# Fitting a nanobody to an anti-sigma factor antagonist

How do you cover a greasy patch of protein while satisfying the polar groups around it? That is the problem posed by this anti-sigma factor antagonist from Streptomycetaceae, whose helices present leucines and isoleucines alongside arginines and acidic loops.

The target sequence: MTQISPSHIDPSSRATLTTARIGSVLVLRLAGELDLASGTILDEASATDASMIVFDLSRLDFCDSTGLNILLRLRLDAERRGIPVHVAAAPRQVARLLEITGAAQIFPMHDSVETAMSTLSGEQG

The starting nanobody: QVQLVESGGGLVQAGGSLRLSCAASGRTDEIFNMGWFRQAPGKERESVAAIFLLIDYIHYADSVKGRFTISRDNSKNTVYLQMNSLKPEDTAVYYCAAVLAGQGRGYGDGAYWGQGTQVTVSS

This is the structural model for those sequences.
Amino acid sequence: MTQISPSHIDPSSRATLTTARIGSVLVLRLAGELDLASGTILDEASATDASMIVFDLSRLDFCDSTGLNILLRLRLDAERRGIPVHVAAAPRQVARLLEITGAAQIFPMHDSVETAMSTLSGEQG
Amino acid sequence: QVQLVESGGGLVQAGGSLRLSCAASGRTDEIFNMGWFRQAPGKERESVAAIFLLIDYIHYADSVKGRFTISRDNSKNTVYLQMNSLKPEDTAVYYCAAVLAGQGRGYGDGAYWGQGTQVTVSS
């Protein structure tokens, strides 16, 4: 079995994205440093259909204002398609950026991806 | 090196209106985000409304949606908060805040605050 996971990582970007699907939920795990150099990191995800998108920020070491704009732009696109966007496991320093900008009221915030997903699983089939 | 000066606060009867202004000066070309926060006695400071300037995204706290409107005038580097249908629960010190784009590696360290303006809503 050959694992081929070509990343279109811009050499100047210090952030990486790992995408996972858990049922109809799209989990976007961001790691490293999300800043101006990361401008296209979410482009493919922004076109993807899902019942919910969860940003997993547990591995994010740095996020400045331009990094936050990248998150907000995906939320803008997802909202147009009726897809809720949640934030999970933001480190304290990232959570503070979200708080001082007011973005913590834009993204429902959770301690974990599991907790974020529990808001959807309340819909029993 | 951004200075923020709030004005427009005061005493108003419930149901009334006020318009707050926040004039920014200094290195205003680097401002990423501006917004209004409020702090009532004995409570935590809370976000009321925010503008994310690069993407023209505006957000309101649920408690003020439909009553408050944030706007800006780029020619004056001024952000406004129009507050209508005021309630006694809106009584607080209102602070203007700005966060600069691309500042340092310290999270949250680049926030600039005004000195605050008192809003008192009497019943």

All structures and binding effects here come from computation, not measurement. Each step makes replacements in the baseline, the best binder so far. Residues are numbered sequentially along each chain, without an antibody numbering scheme.

(1) What does Ile55 to Leu do in CDR2? Result: it scores above the starting design and becomes the baseline. Ile55 rests on target Leu72 and Arg73, whereas Leu55 meets Asn69, Leu72 and Leu76. Moving the side chain's branch outward probably suits this helix, even though binder Tyr57 loses contact with Leu72.

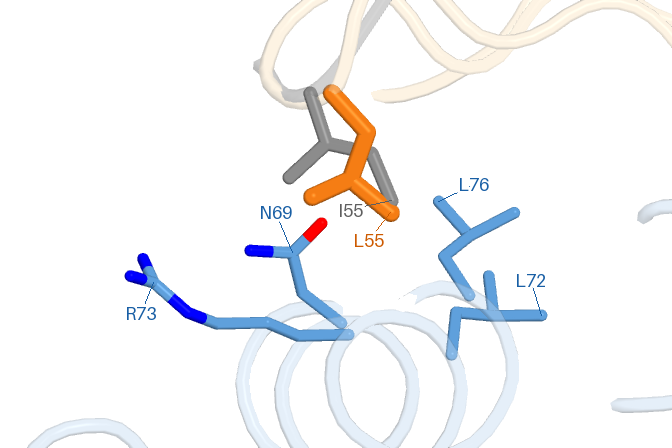
Ile55 to Leu, with the old side chain gray, the new one orange, and target Asn69, Leu72, Arg73 and Leu76 blue. Dashes in these pictures mark polar contacts in a single prediction; only those that persist from model to model count as bonds in the text.

(2) What about Arg105 to Phe, Tyr107 to Arg and Gly110 to Met, all in CDR3? Result: the trio scores below the baseline and is dropped. Arg107 takes over Arg105's salt bridge to target Glu33 and leans on Phe62, but neither Phe105 nor Met110 finds a lasting partner. Binder Ala111 also leaves target Ile100. Relocating the charge apparently cannot offset the losses.

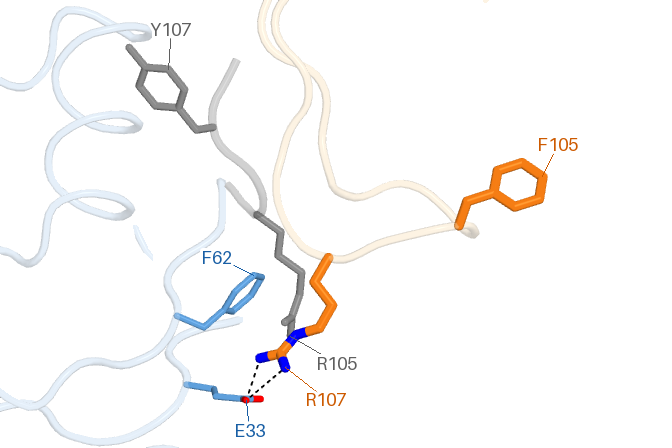
Arg105 to Phe and Tyr107 to Arg near target Glu33 and Phe62, with the old binder overlaid on the new pose.

(3) How do Asn33 to Thr (CDR1), Leu54 to Asn (CDR2) and Gly104 to Asn (CDR3) fare? Result: they are predicted to destabilize the complex greatly and are discarded. Thr33 still touches target Thr101 but lacks asparagine's hydrogen bond to its backbone. Position 54 stays peripheral, and Asn104 settles against target Asp64. The missing bond is a plausible cause, though not an isolated one.

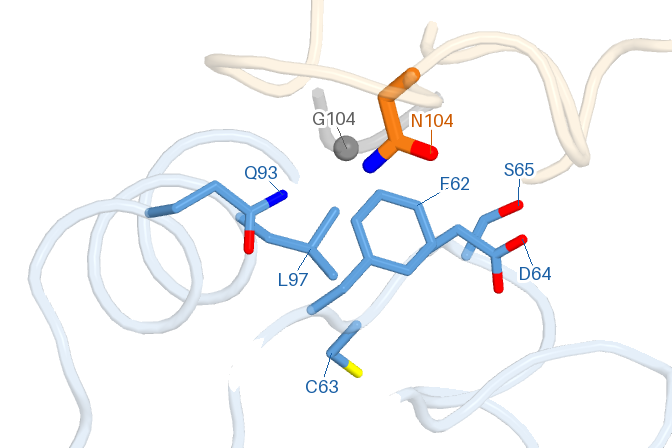
Gly104 to Asn near target Phe62, Asp64 and Ser65.

(4) What follows from Arg105 to Tyr and Ala111 to Trp in CDR3? Result: the pair scores below the baseline, which stands. Tyr105 lies against target Phe62 and Gln93, while Trp111 keeps target Ile100 and adds Arg96. This extra packing may be too little to repay losing the Glu33 salt bridge and binder Tyr57's contact with target Ile106.

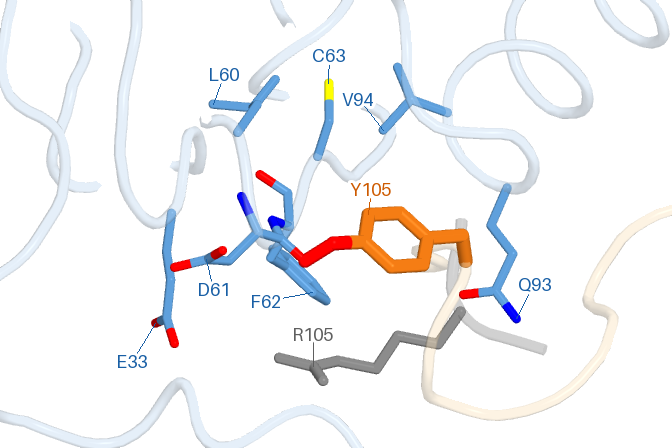
Arg105 to Tyr near target Glu33, Phe62 and Gln93.

(5) What happens with Leu55 to Gly, plus Ala101 to Gly and Gly110 to Gln in CDR3? Result: the variant scores far below the baseline and is dropped. Gly55 gives up leucine's contacts with target Asn69, Leu72 and Leu76, while positions 101 and 110 engage little before or after. Other loop residues gain contacts, but framework Phe37 and Ser47 lose theirs. Lost packing and more flexible loops could both contribute.

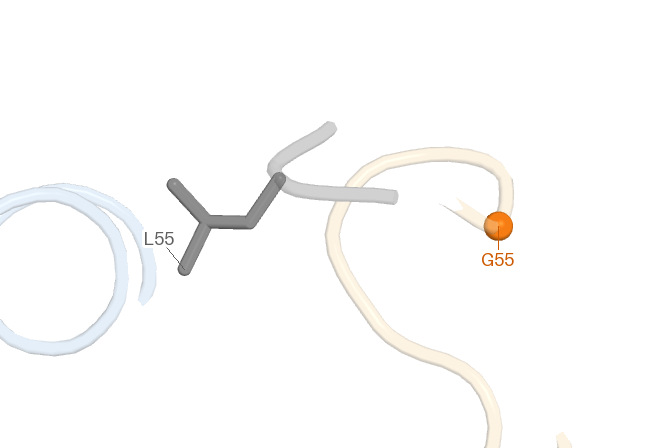
Leu55 to Gly, with the old binder overlaid on the new pose and no target residue near enough to draw.

(6) How does Tyr57 to Gln in CDR2 work with Ala101 to Ser? Result: the pair is predicted to destabilize the complex and is not kept. Tyr57 hydrogen-bonds to target Arg75 and covers Leu76 and Ile106; Gln57 instead touches Leu72 and bonds to its backbone. Ser101 remains marginal, and the salt bridge to target Glu33 disappears. A broad ring may cover this nonpolar patch better than an amide.

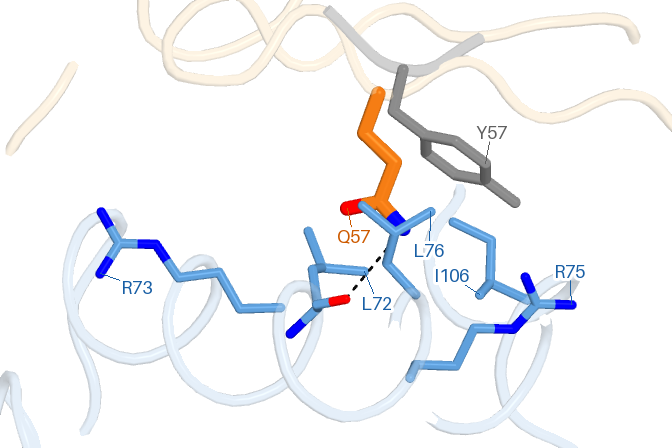
Tyr57 to Gln near target Leu72, Arg75, Leu76 and Ile106.

(7) What does Asp109 to Val do in CDR3? Result: it scores about level with the baseline, so aspartate stays. Asp109 has no consistent partner, whereas valine reaches the target's hydrophobic Leu97 and Ile100. The contacts do not explain why this brings no gain.

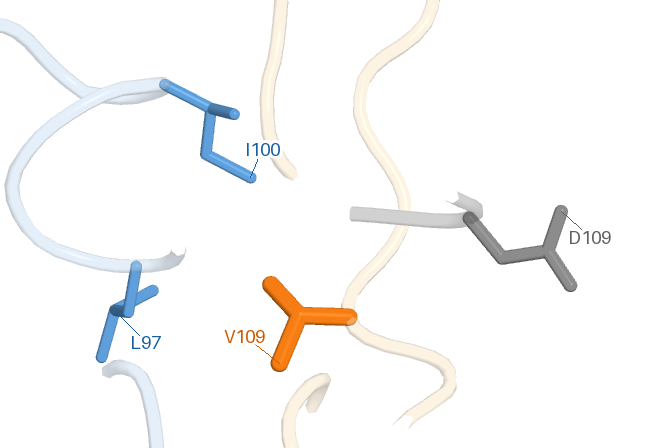
Asp109 to Val near target Leu97 and Ile100, with the old binder overlaid on the new pose.

(8) What about Asn33 to Leu with Ala111 to Asp? Result: this scores far below the baseline and is discarded. The variant cannot be placed reliably on the target, so its contacts are unknown. Leucine's side chain cannot hydrogen-bond to target Thr101, and aspartate would put a charge near target Ile100; either might be costly.

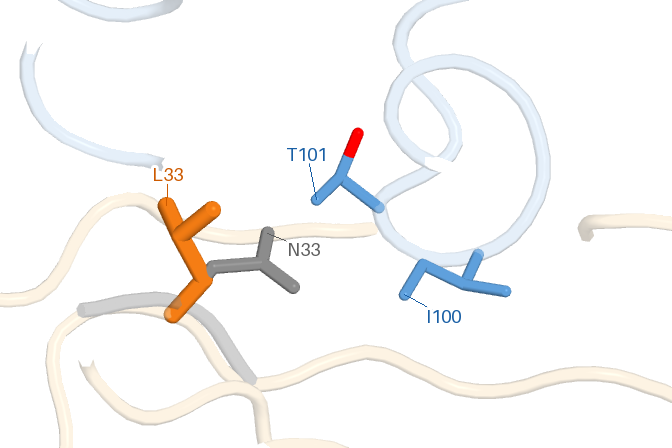
Asn33 to Leu near target Ile100 and Thr101, with the variant overlaid on the earlier pose.

(9) How do Gln103 to Tyr and Gly108 to Pro fare in CDR3? Result: predicted stability is essentially unchanged, and neither is kept. Gln103 only grazes target Asp64, while Tyr103 hydrogen-bonds to Arg96 and rests on Leu97 and Ile100. Pro108 loses glycine's faint contact with target Arg96. Why the added contacts yield nothing is unclear.

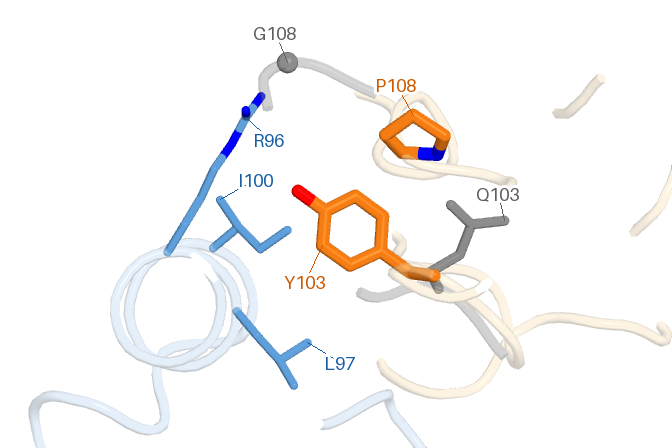
Gln103 to Tyr and Gly108 to Pro near target Arg96, Leu97 and Ile100.

(10) What happens with Asn33 to Thr and Gln103 to Arg? Result: they score below the baseline and are dropped. Arg103 merely brushes target Leu36 and Asp64, and Thr33 again lacks the bond to target Thr101's backbone. That recurring loss suggests the amide matters, although a second replacement clouds the comparison.

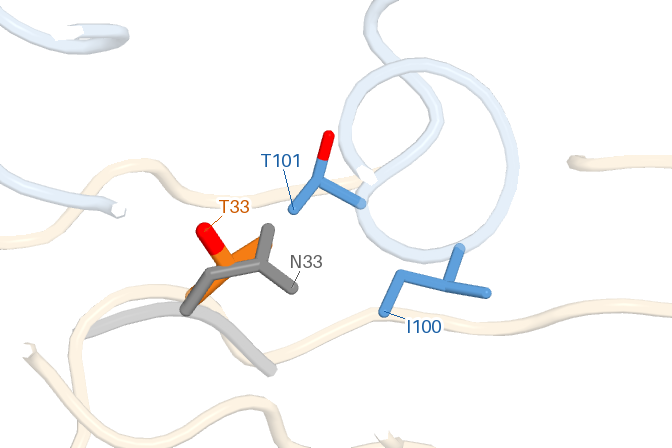
Asn33 to Thr near target Ile100 and Thr101.

(11) What does Arg105 to Phe do alone? Result: it is predicted to destabilize the complex, so arginine stays. The ring finds target Gln93 and Leu97 but forfeits the salt bridge to Glu33. This isolated replacement suggests, in line with steps 2 and 4, that charge pairing from this position outweighs aromatic packing.

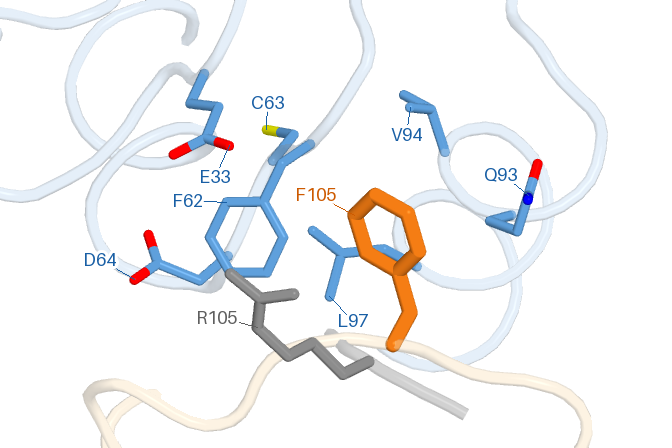
Arg105 to Phe near target Glu33, Gln93 and Leu97.

(12) What about Leu54 to Phe and His59 to Phe in CDR2? Result: the pair scores below the baseline and is set aside. Position 54 still only skims target Asn69, and Phe59 touches target Gln105 and Ile106 as histidine does. Beyond binder Ala111 leaving target Ile100, the contacts offer little explanation.

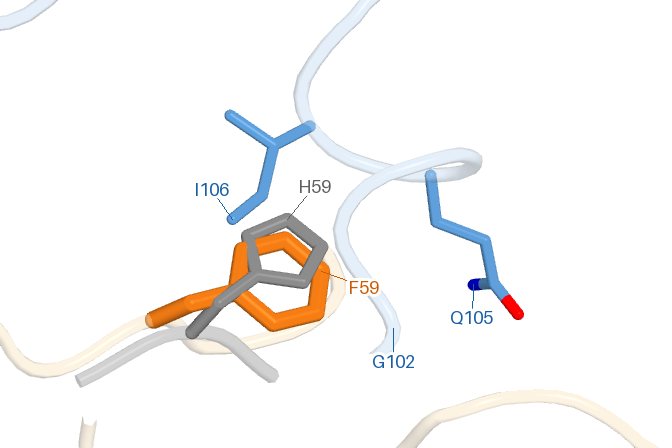
His59 to Phe near target Gly102, Gln105 and Ile106.

(13) How do Ala101 to Gln and Gly110 to Glu fare? Result: they are predicted to stabilize the complex, and both join the baseline. Gln101, like alanine, hardly reaches target Ser65, and Glu110 has no regular partner. Elsewhere, binder Gly104 gains a backbone hydrogen bond to target Asp64, binder Asp109 packs against that same residue, and binder Phe32 meets target Thr101, though Ala111 loosens from target Ile100. The benefit may be indirect, through the shape of CDR3.

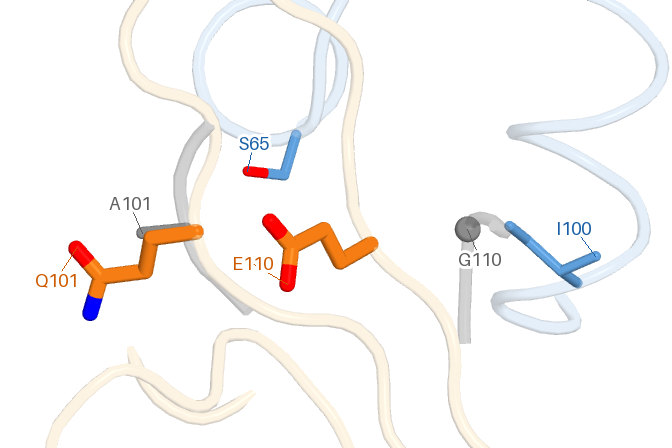
Ala101 to Gln and Gly110 to Glu, with target Ser65 and Ile100.

(14) What follows from Gln101 to Glu and Gly106 to Ser in CDR3? Result: the variant scores below the new baseline and is dropped. Neither position makes much contact before or after, yet binder Gly104 and Asp109 lose contacts with the target's Asp64–Ser65 stretch. Added negative charge near an acidic loop, or losing a flexible glycine, could disturb the fit.

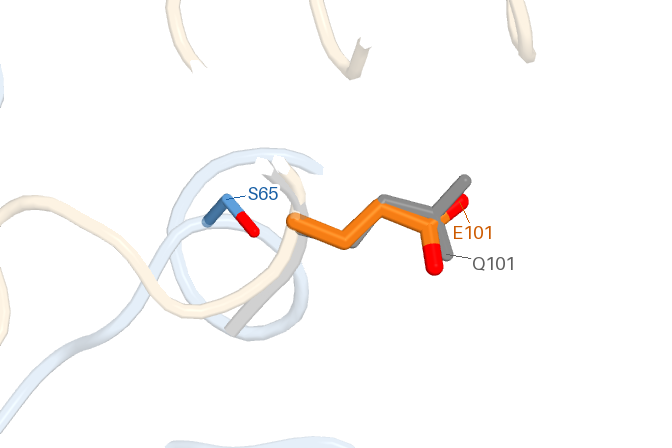
Gln101 to Glu near target Ser65.

(15) What happens with Gln103 to Tyr, Asp109 to Val and Ala111 to Glu? Result: the trio scores above the baseline and is kept. Tyr103 bonds through its backbone to target Asp64. Val109 gives up aspartate's hydrogen bonds to target Ser65 and packs against Phe62, Asp64 and Leu97. Glu111 forms a salt bridge with target Arg96 while lying on Ile100. Binder Gly102, Arg105 and Trp113 gain contacts too, while Phe32 leaves target Thr101. Removing an acid beside Asp64 and adding one beside Arg96 plausibly helps, but no single replacement can take the credit.

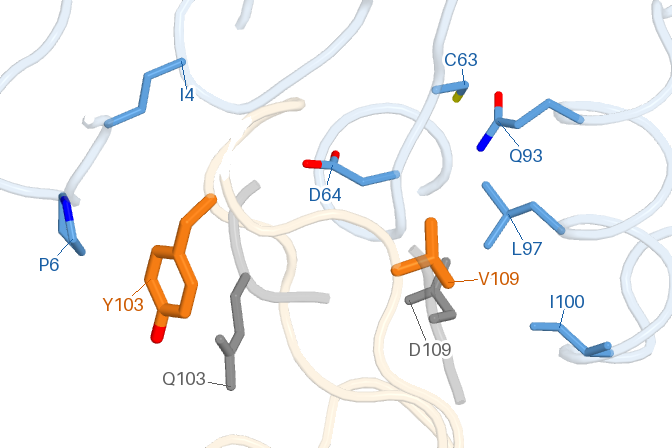
Asp109 to Val and Gln103 to Tyr near target Asp64, Leu97 and Ile100.

The best design carries Leu55, Gln101, Tyr103, Val109, Glu110 and Glu111. It scores far above the start, with a confidently predicted interface.

Its sequence: QVQLVESGGGLVQAGGSLRLSCAASGRTDEIFNMGWFRQAPGKERESVAAIFLLLDYIHYADSVKGRFTISRDNSKNTVYLQMNSLKPEDTAVYYCAAVLQGYGRGYGVEEYWGQGTQVTVSS

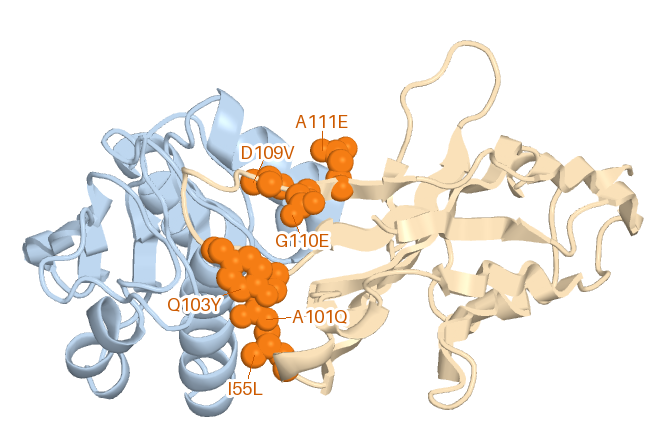
The final complex, with the target pale blue, the binder pale orange and the side chains that differ from the start as orange spheres.

What does this target want? The predictions favor hydrophobic cover for its helices: binder Phe52, Leu55 and Tyr57 over target Leu72, Leu76 and Ile106, and binder Phe37, Val99 and Trp113 around target Ile100. Of these, only Leu55 is supported by an isolated replacement.

Around that cover, they favor well-placed polar partners: an amide at binder position 33 for target Thr101's backbone, arginine at 105 for target Glu33, and a CDR3 backbone that bonds to target Asp64, Ser65 and Thr66. Valine at 109 and glutamate at 111, which reaches target Arg96, belong to the favored combination.

The predictions argue against an aromatic residue at binder position 105 and, less directly, against trimming positions 55 and 57 or replacing Asn33. Extra contacts alone are a poor guide, especially when they cost an existing salt bridge or hydrogen bond.